Designing an antibody against a MazG-like protein

The target is a MazG-like family protein from Gammaproteobacteria, or possibly one domain of it. Its largely helical site combines a hydrophobic patch (W47, V57, A60, I61), neighbouring K46, and many glutamates, including E64, E65, E68, E75, E77 and E82.

Target sequence: MGLGDAAKFQFVHKSLEFKHPEKLKKHLLTEALVSTMNEMISQDEKWGSDRELSSFVWNAILVEEVGEVSKAILEKEGLREELVQVAAVALQWIENIDRNNR

Starting antibody Fv: VH: QVQLVQSGAEVKKPGSSVKVSCKASGGSIVDKFISWVRQAPGQGLEWMGGIFLMLGFINYAQKFQGRVTITADESTSTAYMELSSLRSEDTAVYYCARGNRLHSIRNGFDIWGQGTMVTVSS VL: DIQMTQSPSTLSASVGDRVTITCRASQSIKKYLAWYQQKPGKAPKLLIYKAKKLESGVPSRFSGSGSGTEFTLTISSLQPDDFATYYCQQALRFPLTFGGGTKVEIK

This is the structural model for those sequences.
Amino acid sequence: MGLGDAAKFQFVHKSLEFKHPEKLKKHLLTEALVSTMNEMISQDEKWGSDRELSSFVWNAILVEEVGEVSKAILEKEGLREELVQVAAVALQWIENIDRNNR
Amino acid sequence: QVQLVQSGAEVKKPGSSVKVSCKASGGSIVDKFISWVRQAPGQGLEWMGGIFLMLGFINYAQKFQGRVTITADESTSTAYMELSSLRSEDTAVYYCARGNRLHSIRNGFDIWGQGTMVTVSS
Amino acid sequence: DIQMTQSPSTLSASVGDRVTITCRASQSIKKYLAWYQQKPGKAPKLLIYKAKKLESGVPSRFSGSGSGTEFTLTISSLQPDDFATYYCQQALRFPLTFGGGTKVEIK
């Protein structure tokens, strides 16, 4: 995907509004966001895209991943990866909510 | 402790179907990934497919696509695997196995059923 | 599909020996590898997940290492109870696939 394709994605999502666009550059396409997006894609490939799960199910998944974060801290290994998992689940849950509000 | 208890051994004729059950005692099958793995005599392990009811998810290995059907019944805590159009090569021990995560297969299978021998007479 | 290749297929060893079993994936599976022990007539038993994490109740003489495409299972001092067949399994993506197995026999 070239630079023009990235700009095209931004324009296609014109319904998205940034309160402080002059401050956005700091956060755009950071390693953390890229890792999270890649994990969301991997989860879609594994389990299917646009999943329709209840908030109870989404919350159970999220809490389980938070538990893995705690385990990673205690084991002194894999913290970044488990946080990426937490972020991916949270974003996919928000996306499910947004689909149902359309 | 959660245990997976499978139905008993079966002897089948070529061309018929078999349905093997896997009952979870001491726990639920809804919130875990339940897989089916077979092992021909003297051979290795082969993943056939699995079901994750909480996620509304079913997946089959391509080799078994069209012949295998995996289902689960929440009210009885029982998963089922049905294999149709049986041939002698399907003679194997069939295992059910459980993952330990709500939405992940990454931890492997921590609980296995005792296995069900299916013999297809040639 | 991700193919898993184990070596050796058979290994002869004595009690007390250090045993190493190798598993290779046809493409990167990161750290998402499990090891199982299986005795004749019994179901497989999970030993290690995520390449090196020991399952509860598994003796500390078992250890795992590796990432990407190359993985090892090590038994630091083989015990009589350890004579069995060992399988690796990639746990990254469907279809889940197993190695061909390594039978550890009495020398």
């Amino acid at each position: 995907m070239g630079l023009g394709d990235a700009a095209k994605f931004q324009f296609v999502h014109k319904s998205l509004e940034f309160k402080h666009p002059e401050k956005l550059k700091k956060h755009l396409l950071t390693e953390a966001l890229v890792s999270t997006m890649n994990e969301m894609i991997s989860q879609d490939e594994k389990w299917g895209s646009d999943r329709e799960l209840s908030s109870f199910v989404w919350n159970a998944i999220l809490v389980e991943e938070v538990g893995e974060v705690s385990k990673a801290i205690l084991e002194k290994e894999g913290l970044r990866e488990e946080l990426v998992q937490v972020a991916a689940v949270a974003l996919q849950w928000i996306e499910n909510i947004d689909r149902n509000n359309r | 402790q959660v245990q997976l208890v499978q139905s008993g051994a079966e002897v089948k004729k070529p061309g018929s179907s078999v349905k093997v059950s896997c009952k979870a005692s001491g726990g639920s099958i809804v919130d875990k990934f339940i897989s089916w793995v077979r092992q021909a005599p003297g051979q290795g392990l082969e993943w056939m497919g699995g079901i994750f009811l909480m996620l509304g998810f079913i997946n089959y290995a391509q080799k078994f696509q069209g012949r295998v059907t995996i289902t689960a019944d929440e009210s009885t805590s029982t998963a089922y695997m049905e294999l149709s159009s049986l041939r002698s090569e399907d003679t194997a021990v069939y295992y059910c196995a459980r993952g330990n995560r709500l939405h992940s297969i990454r931890n492997g299978f921590d609980i296995w059923g005792q296995g069900t021998m299916v013999t297809v007479s040639s | 599909d991700i193919q898993m290749t184990q070596s050796p297929s058979t290994l002869s060893a004595s009690v007390g020996d250090r045993v190493t079993i190798t598993c290779r994936a046809s493409q990167s599976i990161k750290k998402y590898l499990a090891w199982y022990q299986q005795k004749p007539g019994k179901a497989p038993k999970l030993l290690i997940y995520k390449a090196k994490k020991l399952e509860s109740g598994v003796p500390s003489r078992f250890s795992g290492s590796g990432s990407g495409t190359e993985f090892t299972l090590t038994i630091s001092s083989l015990q009589p109870d350890d004579f069995a067949t060992y399988y690796c399994q990639q746990a990254l993506r469907f279809p889940l696939t197993f190695g061909g197995g390594t039978k550890v026999e009495i020398k």

Residues are numbered sequentially along each chain, and those without a heavy-chain or light-chain label are the target's. All structures and binding effects here are computed, not measured. Each trial modifies the current lead, initially the starting antibody, and is compared with it.

Problem: What does heavy-chain F52→W + R106→N do?

Solution: Predicted affinity holds about steady, so the current lead stays. The tryptophan meets W47 as phenylalanine did, although heavy-chain L55 loses that contact. Asparagine gives up a salt bridge to E39 but also removes a positive charge near K46, effects that may cancel.

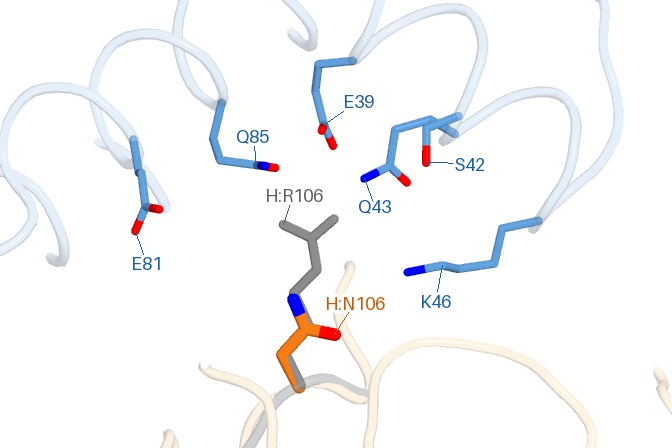
Heavy-chain R106→N near E39 and K46, with the old side chain gray, the new one orange and target residues blue. In every panel, a dashed line is a polar contact in that particular model; the text goes by what most predictions agree on, which may be fewer bonds.

Problem: What follows from heavy-chain F57→L + R101→G + light-chain Y32→I + L92→N?

Solution: Predicted affinity hardly moves, and nothing is kept. Leucine still rests against W47, but glycine forfeits the salt bridges to E64, E65 and E68, and isoleucine the hydrogen bond to E81. Heavy-chain R106 switches from E39 to E65 and E82, perhaps compensating.

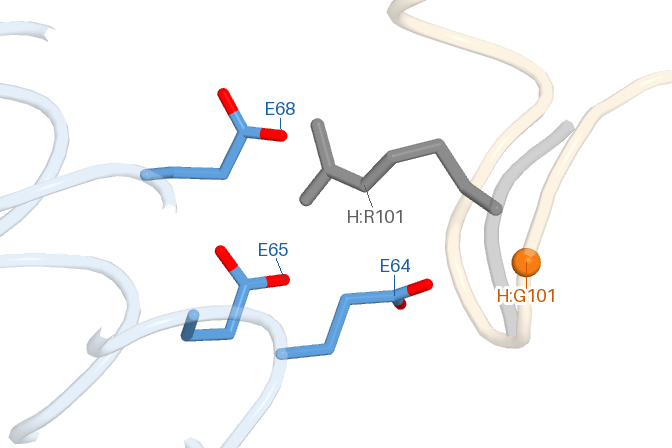
Heavy-chain R101→G beside E64, E65 and E68.

Problem: How does heavy-chain L102→E fare?

Solution: Predicted affinity decreases, and the change is dropped. Leucine lay against A60, I61 and E64. The variant cannot be placed reliably, but a carboxylate plausibly suits neither the hydrophobic surface nor the nearby acids.

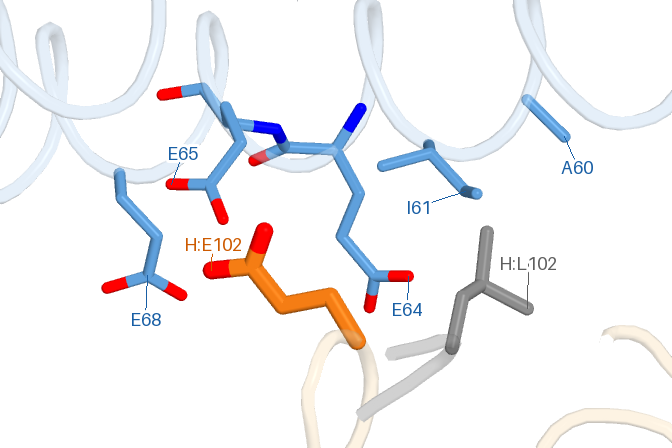
Heavy-chain L102→E with A60, I61 and E64.

Problem: What about heavy-chain F52→L + I105→V?

Solution: Predicted affinity is essentially unchanged, as is the current lead. Leucine maintains contact with W47, while the shorter valine loses it. Neither the ring nor the isoleucine's extra reach seems essential.

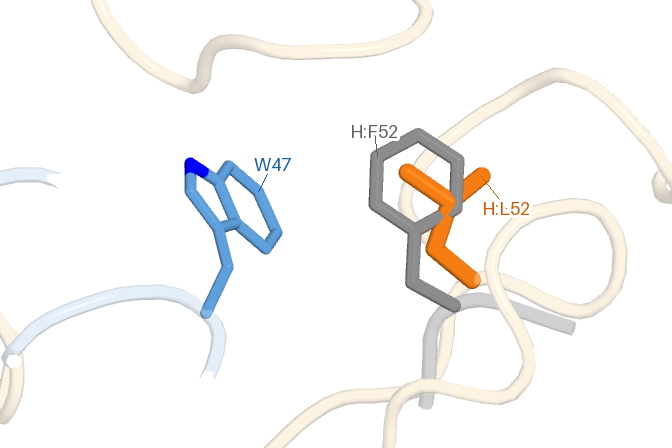
Heavy-chain F52→L next to W47.

Problem: What happens with light-chain Y32→S?

Solution: Predicted affinity stays level, and serine is not adopted. The hydrogen bond to E81 disappears, while heavy-chain R106 again turns to E65 and E82 and heavy-chain H103 reaches Q43. The tyrosine appears dispensable.

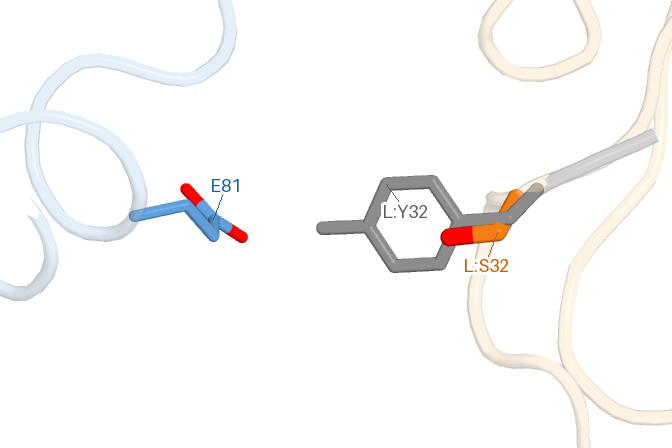
Light-chain Y32→S near E81.

Problem: Where does heavy-chain N100→P take the design?

Solution: Predicted affinity increases, making this the current lead. Both residues only graze E64, though light-chain R93 gains a salt bridge to E45. Proline restricts the backbone and may steady the CDR-H3 loop, but local contacts do not explain the gain.

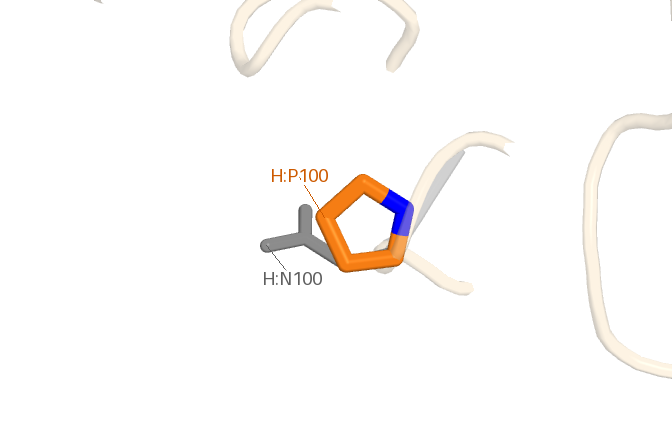
Heavy-chain N100→P, with no target residue near enough to draw.

Problem: What comes of heavy-chain R106→N + light-chain F94→E?

Solution: Predicted affinity decreases sharply, and both changes are discarded. No dependable binding geometry emerges. Because the asparagine was tolerated in an earlier combination, suspicion falls on replacing the phenylalanine, which covered K46 and W47, with a charged group.

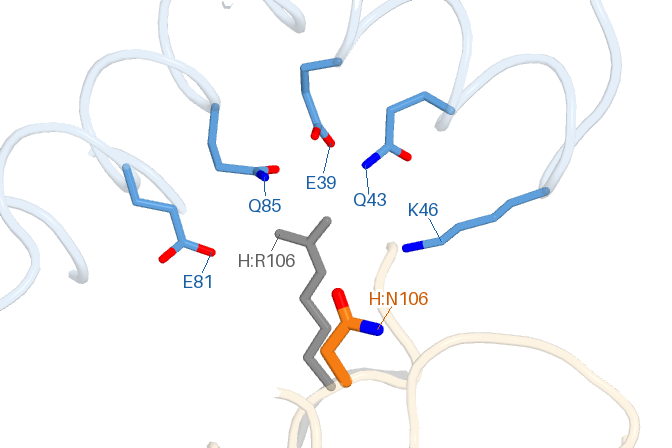
Heavy-chain R106→N near E39, Q43 and K46.

Problem: How does the design respond to light-chain Y32→A + L92→D?

Solution: There is an increase in predicted affinity, and both enter the current lead. The tyrosine had no stable contact by now, nor does alanine. Aspartate retains leucine's backbone hydrogen bond to K46, and its charge may complement that lysine. Heavy-chain H103 gains contact with R51 while other contacts lapse, leaving the cause uncertain.

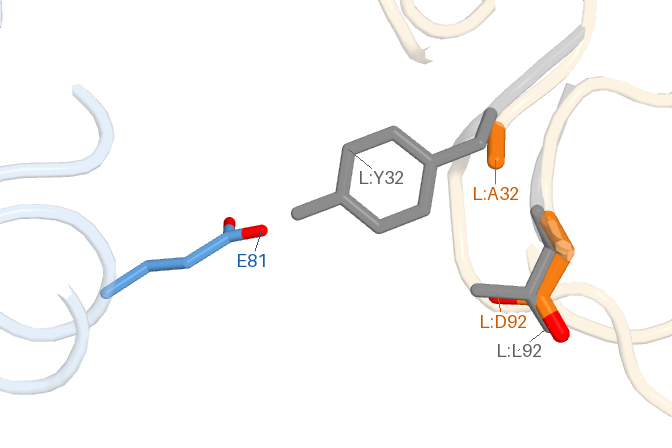
Light-chain L92→D + Y32→A, with E81 drawn.

Problem: What results from heavy-chain L102→I + S104→F + R106→K + light-chain F94→A?

Solution: A large decrease in predicted affinity rules out the set. Isoleucine preserves leucine's contacts, and the new phenylalanine merely brushes W47. Lysine brings positive charge close to K46, while alanine leaves K46 and W47 uncovered. Either could hurt, but neither is isolated.

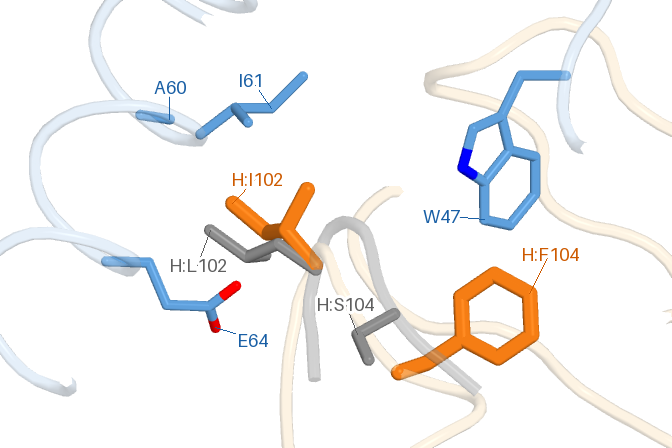
Heavy-chain L102→I + S104→F with W47, A60, I61 and E64.

Problem: What is the effect of heavy-chain F52→R + F57→Y + R101→F + S104→A?

Solution: Predicted affinity decreases steeply, so the current lead stands. The new arginine and tyrosine still touch W47, but phenylalanine at heavy-chain 101 cannot form the salt bridges to E64, E65 and E68. Since glycine was tolerated there, a hydrophobic ring among acids may matter more than the lost charge, though the other changes could contribute.

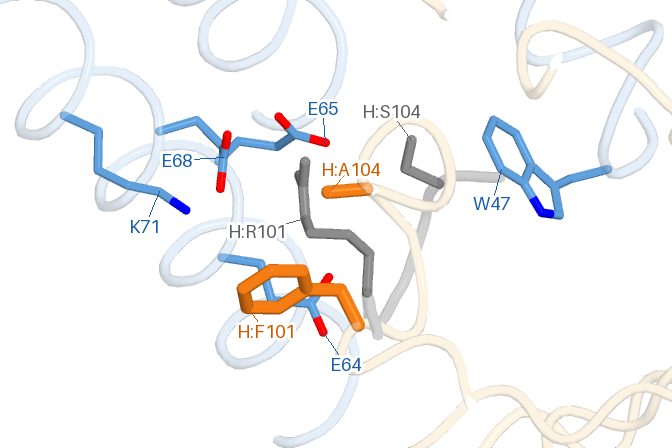
Heavy-chain R101→F + S104→A near W47, E64, E65 and E68.

Problem: What do we get from heavy-chain F52→H + I105→T + light-chain K52→N + E55→Q?

Solution: Predicted affinity increases, and this becomes the current lead. Threonine nestles against K46 and hydrogen-bonds to it, where isoleucine made only glancing contact. Histidine releases W47. Asparagine trades a salt bridge to E77 for a hydrogen bond, and light-chain K53 picks up the bridge. Glutamine makes no stable contact but removes negative charge, possibly helpful against an acidic site. The credit cannot be divided.

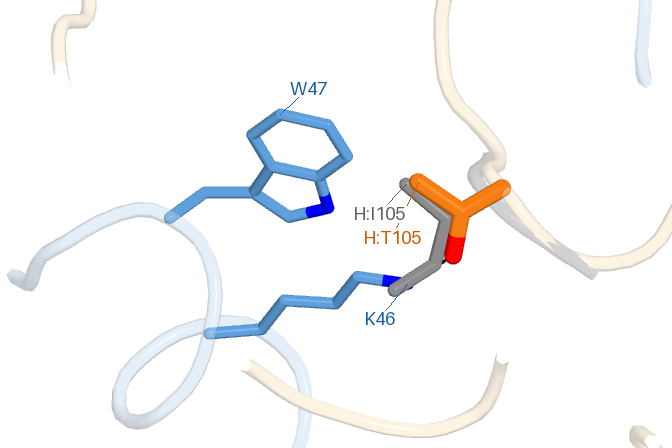
Heavy-chain I105→T beside K46 and W47.

Problem: How about heavy-chain F57→P + R101→L + T105→S + light-chain F94→M?

Solution: Predicted affinity decreases greatly, and none is retained. Proline still touches W47, but leucine loses the arginine's salt bridges, serine lets go of K46, and methionine keeps K46 without W47. New contacts elsewhere apparently cannot offset these losses.

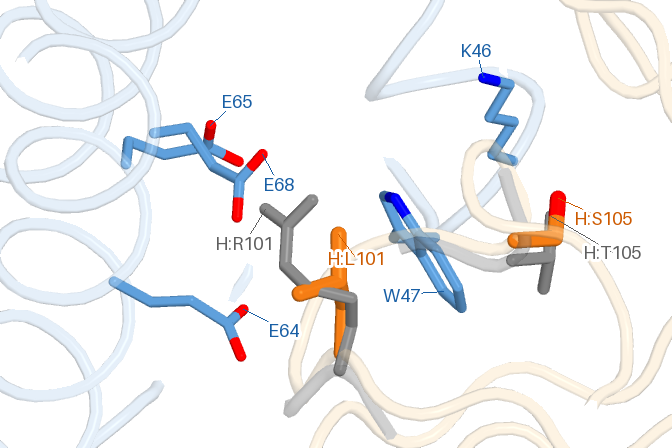
Heavy-chain R101→L + T105→S with K46, W47, E64, E65 and E68.

Problem: What does heavy-chain L102→R + S104→T bring?

Solution: The decrease in predicted affinity is large, and the pair is set aside. Arginine gains a salt bridge to E64 but loses I61, while heavy-chain R101 loses its own bridge to E64. Threonine, like serine, scarcely reaches W47. The arginines may be competing for one partner at the expense of hydrophobic contact.

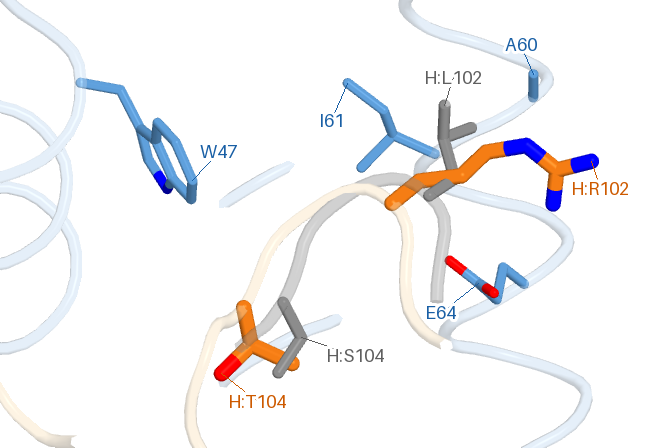
Heavy-chain L102→R + S104→T near W47, A60, I61 and E64.

Problem: How does heavy-chain S104→I + light-chain K31→Y turn out?

Solution: Predicted affinity decreases, leaving the current lead in place. Isoleucine presses against E64, E65 and E68, and heavy-chain R101 loses its bridges to E64 and E65, suggesting crowding. Tyrosine exchanges the lysine's salt bridge to E77 for contact with E81 and a hydrogen bond to E82.

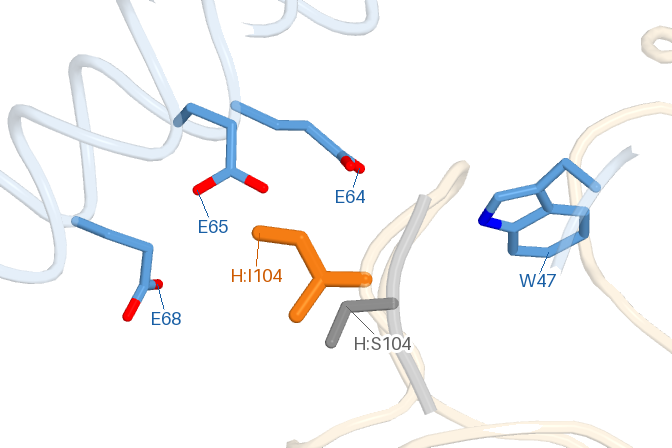
Heavy-chain S104→I with W47, E64, E65 and E68.

Problem: What happens with heavy-chain T105→W?

Solution: Predicted affinity decreases substantially, so threonine stays. Tryptophan touches both K46 and W47 but loses the hydrogen bond to K46. Isoleucine and valine were workable here without that bond, so excess bulk is the likelier explanation.

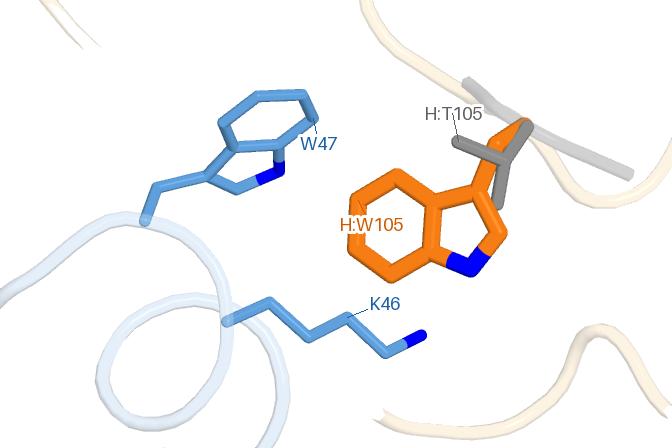
Heavy-chain T105→W beside K46 and W47.

The best design carries heavy-chain F52→H + N100→P + I105→T + light-chain Y32→A + K52→N + E55→Q + L92→D. Its predicted affinity is far above the starting antibody's, and its interface is modelled with confidence.

Final antibody Fv: VH: QVQLVQSGAEVKKPGSSVKVSCKASGGSIVDKFISWVRQAPGQGLEWMGGIHLMLGFINYAQKFQGRVTITADESTSTAYMELSSLRSEDTAVYYCARGPRLHSTRNGFDIWGQGTMVTVSS VL: DIQMTQSPSTLSASVGDRVTITCRASQSIKKALAWYQQKPGKAPKLLIYKANKLQSGVPSRFSGSGSGTEFTLTISSLQPDDFATYYCQQADRFPLTFGGGTKVEIK

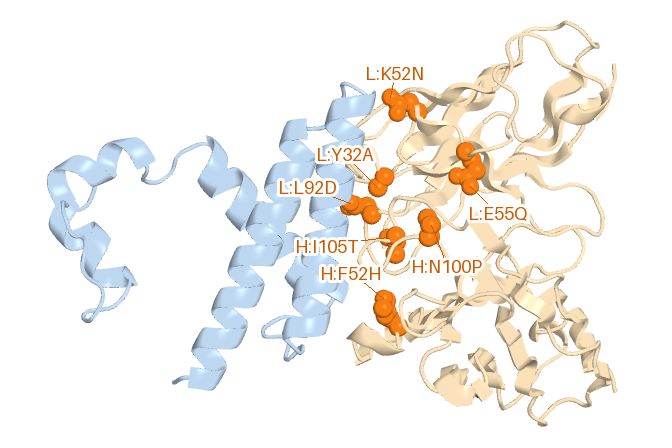
The final complex, with the target pale blue, the antibody pale orange and changed side chains as orange spheres.

What does this target want? The predictions favor hydrophobic cover for its patch: heavy-chain M54 at V57, heavy-chain L55, F57 and H103 with light-chain F94 around W47, and heavy-chain L102 at A60 and I61. They favor positive side chains facing the acids: heavy-chain R101 at E64, E65 and E68, and heavy-chain R106 with light-chain K31, K50 and K53 across E68, E75, E77 and E82. Near K46, they favor small polar heavy-chain T105 and the backbone hydrogen bond from light-chain D92. Proline helps at heavy-chain 100, while heavy-chain 52 and light-chain 32 tolerate variety.

They disfavor glutamate at heavy-chain 102 and tryptophan at heavy-chain 105. On evidence from combined changes only, they also advise against arginine at heavy-chain 102, large hydrophobic residues at heavy-chain 101 or 104, and replacing light-chain F94.